# Fitting a helical minibinder to a DUF2190 family protein

The binder covers a patch of strands and loops on its target, a DUF2190 family protein from Alphaproteobacteria. Valines, a glycine and a proline make up much of this surface, and charged residues line its rim.

Target sequence: MKTKISSGEVIDFTAPAGGTVSGTGVLLGTDLFLIPVTSNVAGDTVSGHANGVFDHVAEGAGSGQAFAVGDPVYWDATNKRITKTTTSNTKVGVAVAAKLTAATTVRFRIKQPA

Starting minibinder, 71 residues: SPNESDAETKRLAQRFIDEFEAMHGVTFTPAQKRTVIEGAVTAAYDGMDTEMELKEFAFDILMTFKEEAES

The two are predicted to dock like this:
Amino acid sequence: MKTKISSGEVIDFTAPAGGTVSGTGVLLGTDLFLIPVTSNVAGDTVSGHANGVFDHVAEGAGSGQAFAVGDPVYWDATNKRITKTTTSNTKVGVAVAAKLTAATTVRFRIKQPA
Amino acid sequence: SPNESDAETKRLAQRFIDEFEAMHGVTFTPAQKRTVIEGAVTAAYDGMDTEMELKEFAFDILMTFKEEAES
Repeated sequence: MKTKISSGEVIDFTAPAGGTVSGTGVLLGTDLFLIPVTSNVAGDTVSGHANGVFDHVAEGAGSGQAFAVGDPVYWDATNKRITKTTTSNTKVGVAVAAKLTAATTVRFRIKQPA
Repeated sequence: SPNESDAETKRLAQRFIDEFEAMHGVTFTPAQKRTVIEGAVTAAYDGMDTEMELKEFAFDILMTFKEEAES
């Protein structure tokens, strides 16, 4: 295929203001969610996972923060964590394991917002 | 109708469980199977509604269960 450049599972991007932290999600614009491979300063070229299953820091101990398998998950850019809170947060995937309220990590599959 | 769509999703999820069990030589508990099936219905409502997406989703859950049993 002459139009395919890559699988699109890993995408190179310019680290935004504040840089990147390896394994901590970043939402570029409104519609591209990536898990950076490396920690880099703003302006660096960084590789990020656009697909796959990840264990990620999630909101814990909050009302409504128990995740069931199949639940949609949202990105809280302010606190840099996965949450069930929908207000002002972008849907970025689906839980593939249960998370009890007190737990602070969730296993989810990325499903891009767009 | 939603009930008919749910039933089809459940049949697919059960088939995916059966395939995974055969492929990996494992047997999951009824509770684990219910989790996969109910999770698939929820995920399908959220837009994961192609057979390929649902299979990947089901296998993600089953692989997690398998890892937990092996750790």

All structures and binding outcomes here are computational estimates, and none has been measured.

From binder helix 2, T35, T42 and D46 rest on target V69, G70 and P72, respectively, while M48 in the following loop meets target V94. Helix 3 lays F57 and I61 over target V69 and V96, and its acidic residues pair with target R107, R109 and K111. Each step mutates the best design so far.

## The central patch and its rim

What happens with G47K in the loop and I61Y in helix 3? Predicted binding is weaker. Binder G47 only grazes target K111, while I61 lies against target V69 and V96. Lysine may meet a like charge and tyrosine may crowd the valines, but the variant cannot be placed reliably enough to tell.

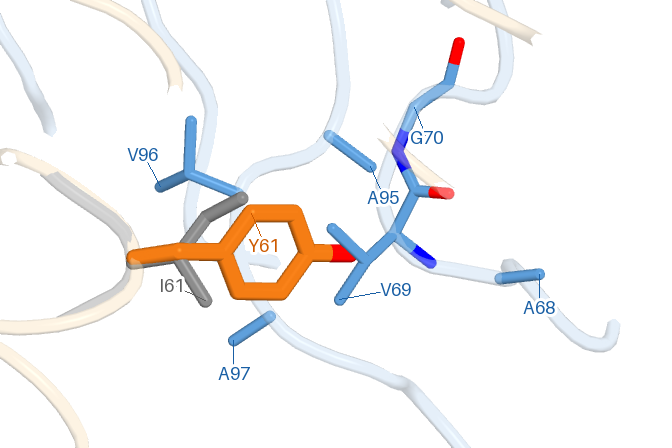
I61Y overlaid on the earlier pose near target V69 and V96, with the old side chain gray, the new one orange and target residues blue. In every panel, a dashed line is a polar contact in that particular model; some don't hold up in repeat predictions, and the text doesn't count them.

How does helix 3 take E53Y with D60S? The calculation disfavors the pair. Binder E53 and D60 form salt bridges with target K111 and R109, respectively, and neither replacement is charged. Lost attraction is a plausible cause, though the new arrangement is uncertain.

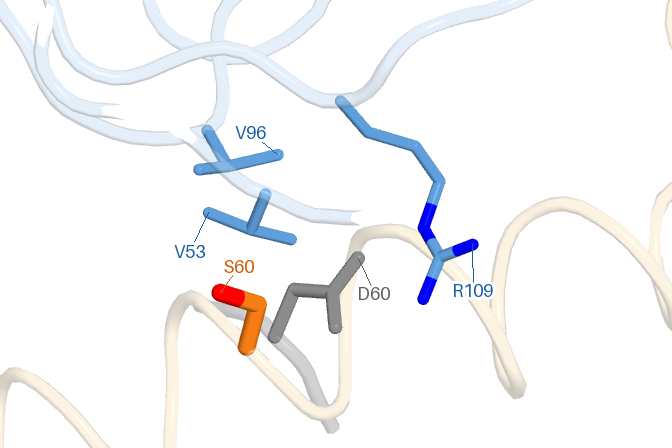
D60S overlaid on the earlier pose, with target V53, V96 and R109.

What about two phenylalanines in helix 2, G39F and D46F? They are predicted to destabilize the complex. Binder G39 skims target V69 and G70, and D46 rests on target P72. No dependable bound structure emerges, but either ring may need more room than the surface allows.

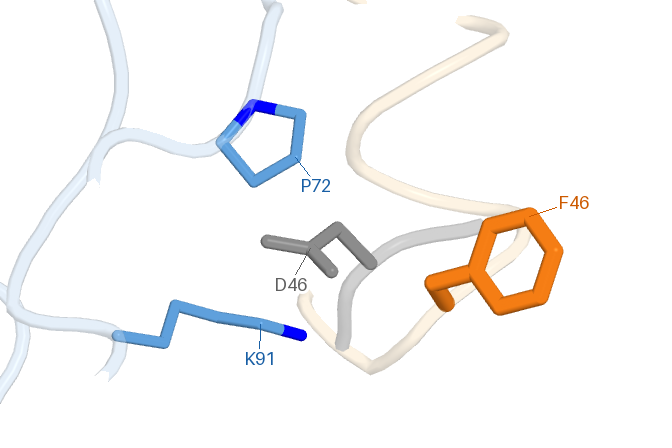
D46F laid onto the earlier pose beside target P72 and K91.

How do A43T in helix 2 and T64M in helix 3 compare with the start? Together they are inferior by the score. Binder A43 lightly touches target G70 and V94, and T64 hydrogen-bonds to target R107. Threonine adds a branch at 43 and methionine removes the hydroxyl at 64; with the geometry unresolved, either could be responsible.

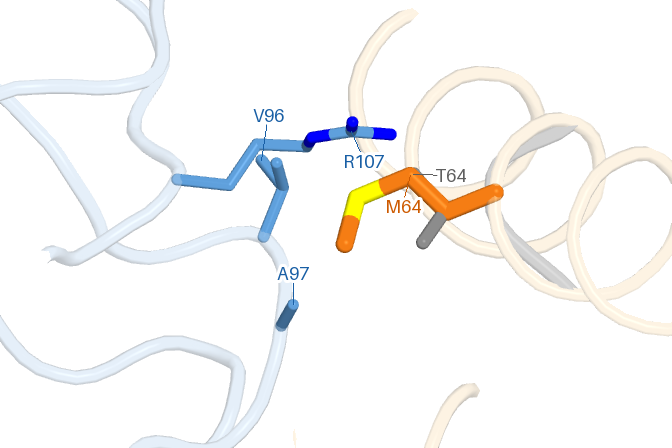
T64M on the earlier pose, with target V96, A97 and R107.

## Where helix 2 crosses the target

What does G39H do alone? It is predicted to weaken binding. Having no side chain, binder G39 can pass close to target V69 and G70. The histidine variant has no trustworthy placement, but we can infer that a residue making little contact may matter because it leaves room.

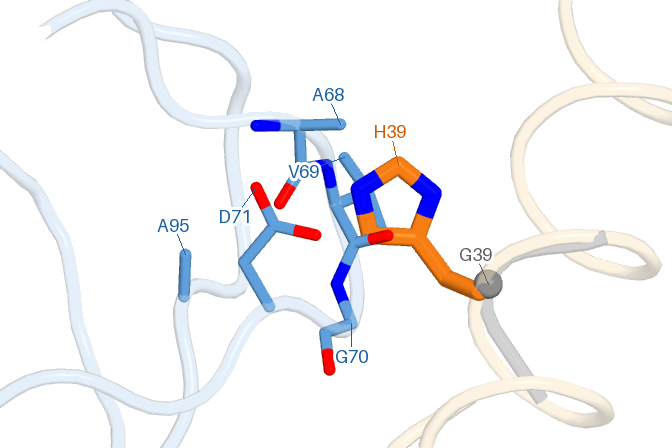
G39H superimposed on the earlier pose near target V69, G70 and D71.

And if G39H comes with T42Q, a turn along the helix? Predicted binding is again weaker than for the start. Binder T42 sits against target G70, and where glutamine would lie is unclear. Since histidine is disfavored by itself, this step says little about glutamine.

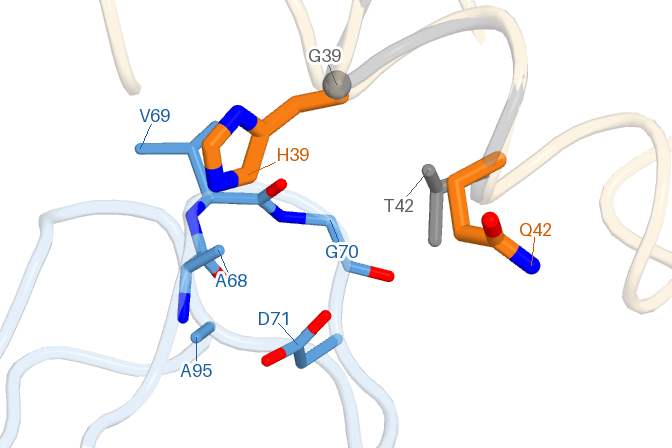
G39H and T42Q on the earlier pose, with target V69, G70 and D71.

What of G39V paired with I61F? The calculation disfavors them. Binder G39 and I61 approach target V69 from different helices, so enlarging both may crowd that valine. The model is too uncertain to confirm this.

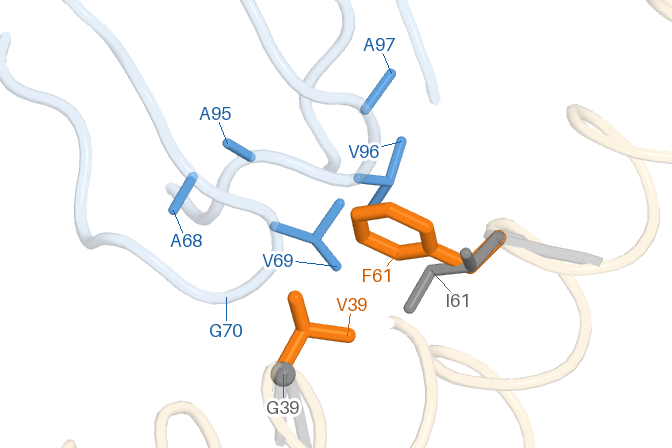
I61F and G39V overlaid on the earlier pose around target V69, G70 and V96.

## Helix 3 and the basic edge

How do the aromatic replacements E56Y and D60W fare? They are predicted to destabilize the complex. Binder E56 and D60 both form salt bridges with target R109. Rings can stack against arginine, but no convincing arrangement appears here, and the lost charges may matter more.

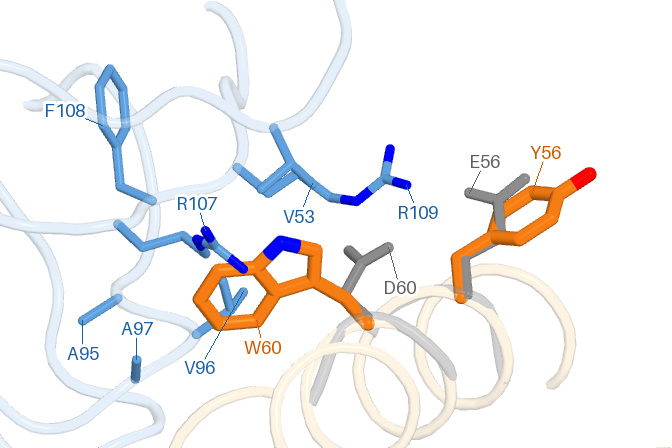
D60W and E56Y on the earlier pose, near target V53, V96, R107 and R109.

What follows from D60Q with I61G? The variant is inferior by the score, and its position on the target is uncertain. Glutamine lacks the charge that pairs with target R109, and glycine removes the side chain covering target V69 and V96. Either loss could account for the result.

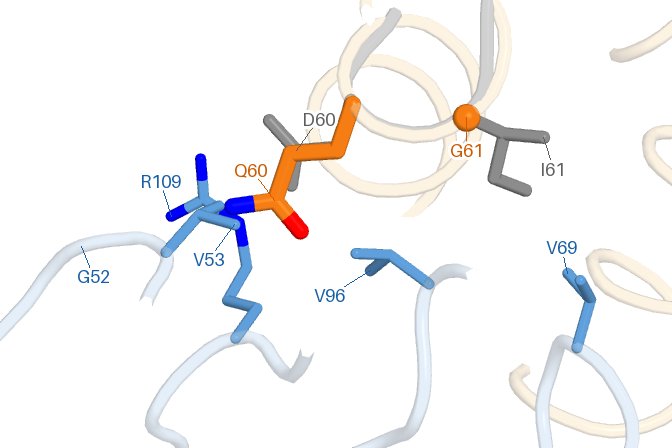
D60Q and I61G laid onto the earlier pose, with target V53, V69, V96 and R109.

## Both helices along the rim

What does T42L do in helix 2? Predicted binding is weaker, so the start remains the best design so far. Binder T42 contacts target G70, next to the acidic D71. Leucine cannot be located with confidence, but its branched, nonpolar end may suit that polar edge poorly.

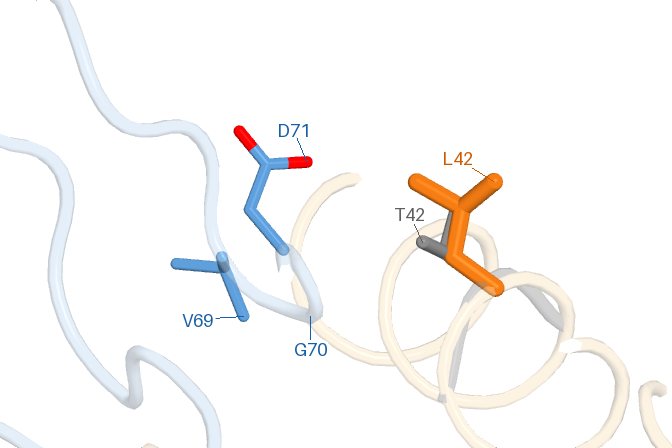
T42L overlaid on the earlier pose beside target V69, G70 and D71.

What about T42K together with E56Q? Predicted binding is far stronger, and both mutations are carried forward. Binder K42 keeps the contact with target G70 and adds a salt bridge to target D71. Binder Q56 still touches target R109 but gives up the salt bridge. The new charge pair is the likely benefit, although this step does not isolate it.

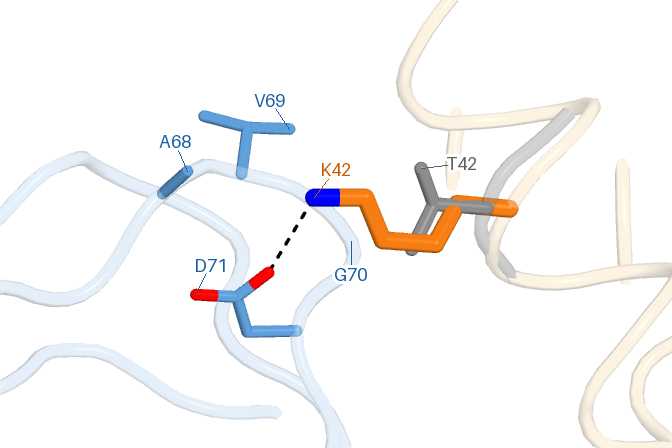
T42K with target A68, V69, G70 and D71.

How does this design respond to D60L? The calculation strongly disfavors it. Binder D60 lies against target V53 and V96 while pairing with target R109. Leucine might seem a match for the valines, yet it yields no reliable complex, which suggests that the acidic group matters here.

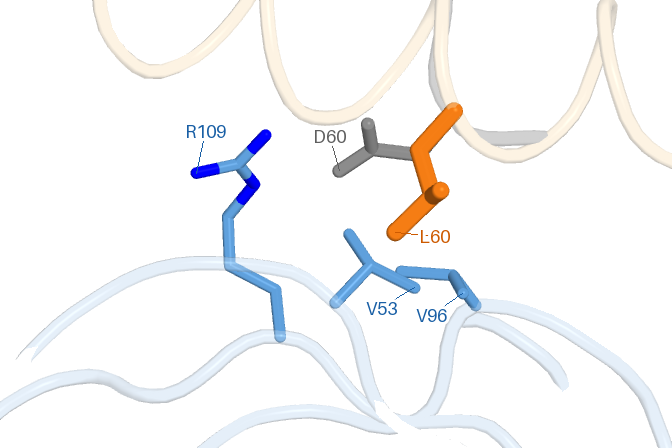
D60L on the earlier pose, with target V53, V96 and R109.

What if D46A is combined with the reversal Q56E? The pair is predicted to stabilize the complex greatly, giving a new best design so far. Binder D46 only brushes target P72 and K91 at this stage, whereas A46 settles against the proline. Binder E56 regains its salt bridge with target R109, which binder M48 now also touches. A small nonpolar side chain plausibly suits the proline ring, but the restored charge may share the credit.

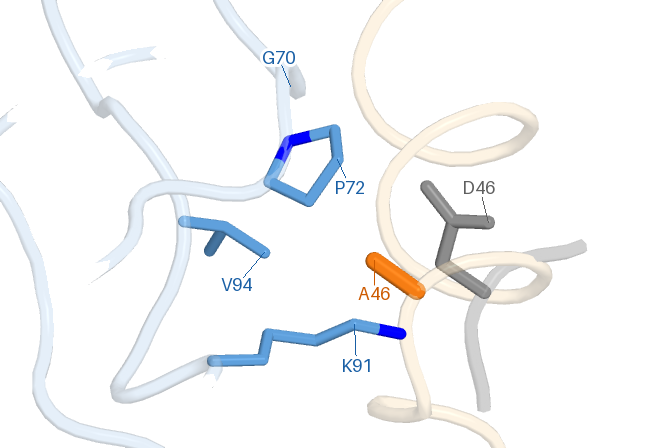
D46A with target G70, P72, K91 and V94.

## The core and the connecting loop

What comes of A43L in helix 2? It is far inferior by the score. Alanine makes only glancing contact with target G70 and V94, while leucine rests on that valine, and helix 3 gains contacts with target V69, R109 and K111. However, binder G47 loses its backbone hydrogen bond to target K111, and binder M48 leaves target V94 and R109. The larger side chain seems to displace the loop.

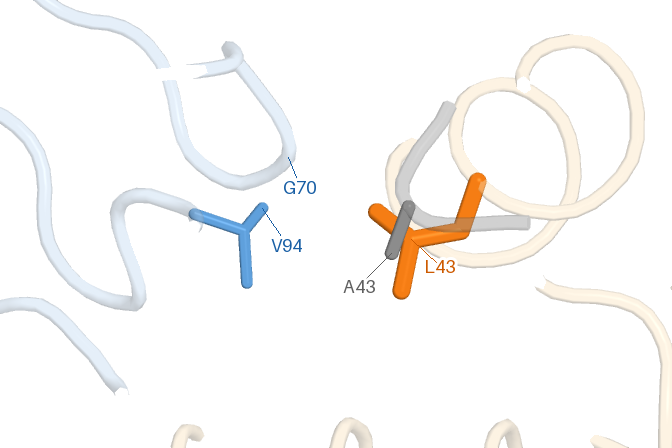
A43L beside target G70 and V94.

What does I61V, one carbon shorter, do in helix 3? It is predicted to strengthen binding and is kept. Valine retains isoleucine's contacts with target V69 and V96, while binder A43 now meets target V94 and binder F57 regains target V69. The trim may let its neighbors seat more closely.

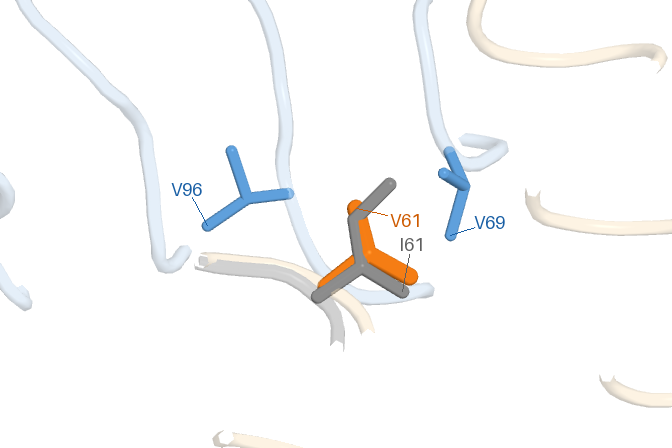
I61V with target V69 and V96.

How does helix 2 take A43V with Y45L? Predicted binding is weaker. Binder V43 touches target G70 as well as V94, while L45 lacks even tyrosine's faint contact with target K91. Binder T64 gains a contact with target R107, but binder A46, G47 and M48 lose theirs with target P72, K111 and R109, respectively. The resemblance to A43L points to bulk at 43, though Y45L may contribute.

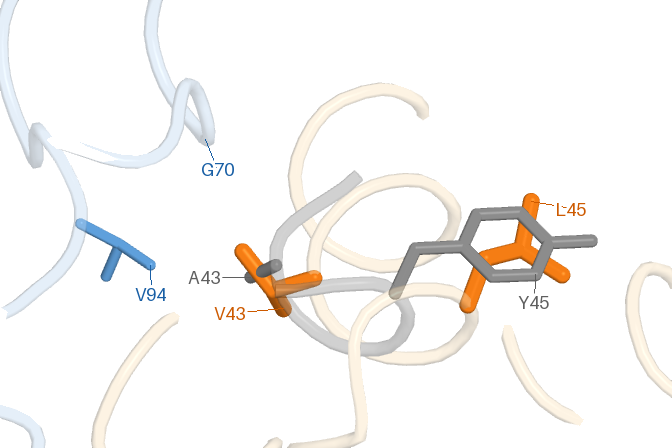
A43V and Y45L, with target G70 and V94.

What about M48D in the loop with V61Y? They are predicted to weaken binding sharply. Binder M48 lies against target V94, R109 and K111, and binder V61 against target V69 and V96. Aspartate may give up useful nonpolar contact and tyrosine may be too large, but there is no dependable structure to separate these effects.

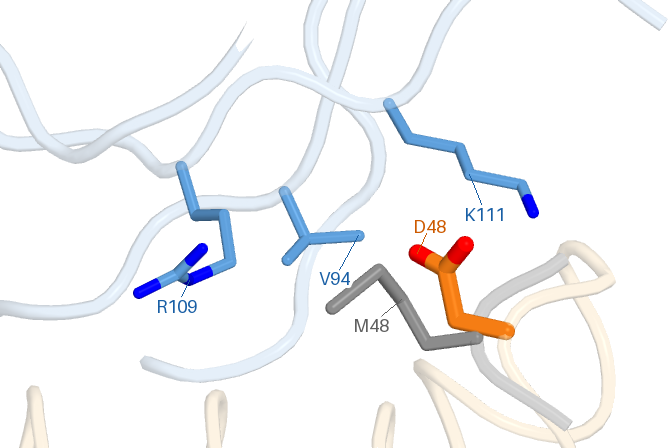
M48D overlaid on the earlier pose, with target V94, R109 and K111.

Where does G39N with the reversal V61I leave the design? It is strongly disfavored by the calculation, and how it would sit is unclear. Isoleucine undoes the favored trim beside target V69 and V96, and asparagine probably crowds the close approach to target V69 and G70.

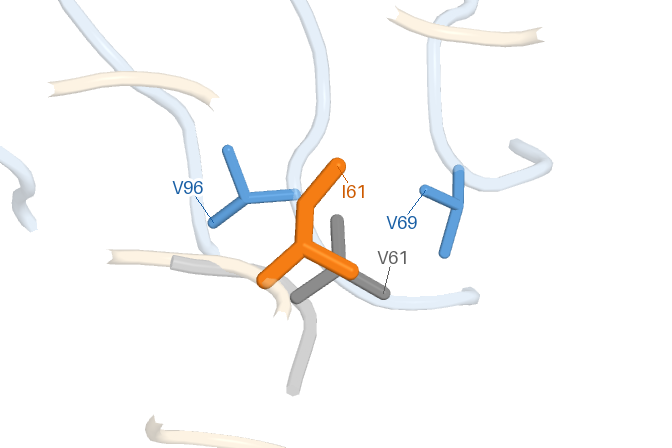
V61I beside target V69 and V96.

What do K42R and A46M do in helix 2? They are predicted to destabilize the complex. Like lysine, arginine hydrogen-bonds to the backbone of target V69, touches G70 and pairs with D71. Methionine keeps the contact with target P72 and adds a backbone hydrogen bond to target K91. Yet binder A43 loses target V94, and binder G47 loses its bond to target K111, so the added bulk may shift the helix end and loop.

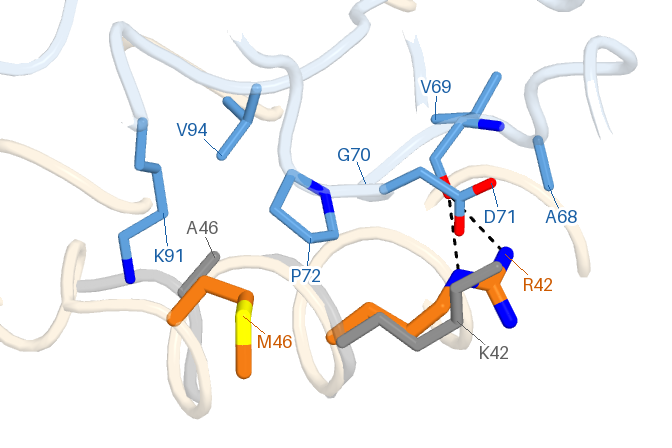
K42R and A46M, with target V69, G70, D71, P72 and K91.

## The whole interface

Which design ranks highest overall? It carries T42K, D46A and I61V. Its predicted binding is far stronger than that of the start, and its interface is modelled with confidence.

Final sequence: SPNESDAETKRLAQRFIDEFEAMHGVTFTPAQKRTVIEGAVKAAYAGMDTEMELKEFAFDVLMTFKEEAES

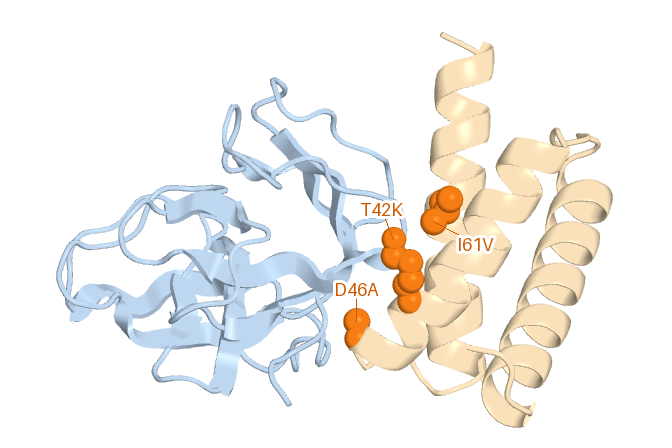
The final complex, with the target pale blue, the binder pale orange and side chains that differ from the start as orange spheres.

What, then, does this target want? The predictions favor a closely fitted nonpolar center. Binder F57, never varied here, spans target V69, G70, V94 and V96. Beside it, valine is preferred at binder position 61, and binder M48 covers target V94. Helix 2 does best with small residues: glycine at 39 and alanine at 43 and 46.

Around the rim, the predictions favor complementary charges. Binder K42 pairs with target D71, binder E56 and D60 with target R109, binder E53 with target K111, and binder E67 with target R107. Binder T64 and the G47 backbone add hydrogen bonds to target R107 and K111, respectively.

They disfavor added bulk at binder positions 39 and 43, leucine at 42 and loss of the acid at 60. Aromatics at 61 and large residues at 46 also look unpromising, though these appear only in paired mutations. Here a larger side chain can gain a contact of its own and still weaken predicted binding, apparently by unseating its neighbors.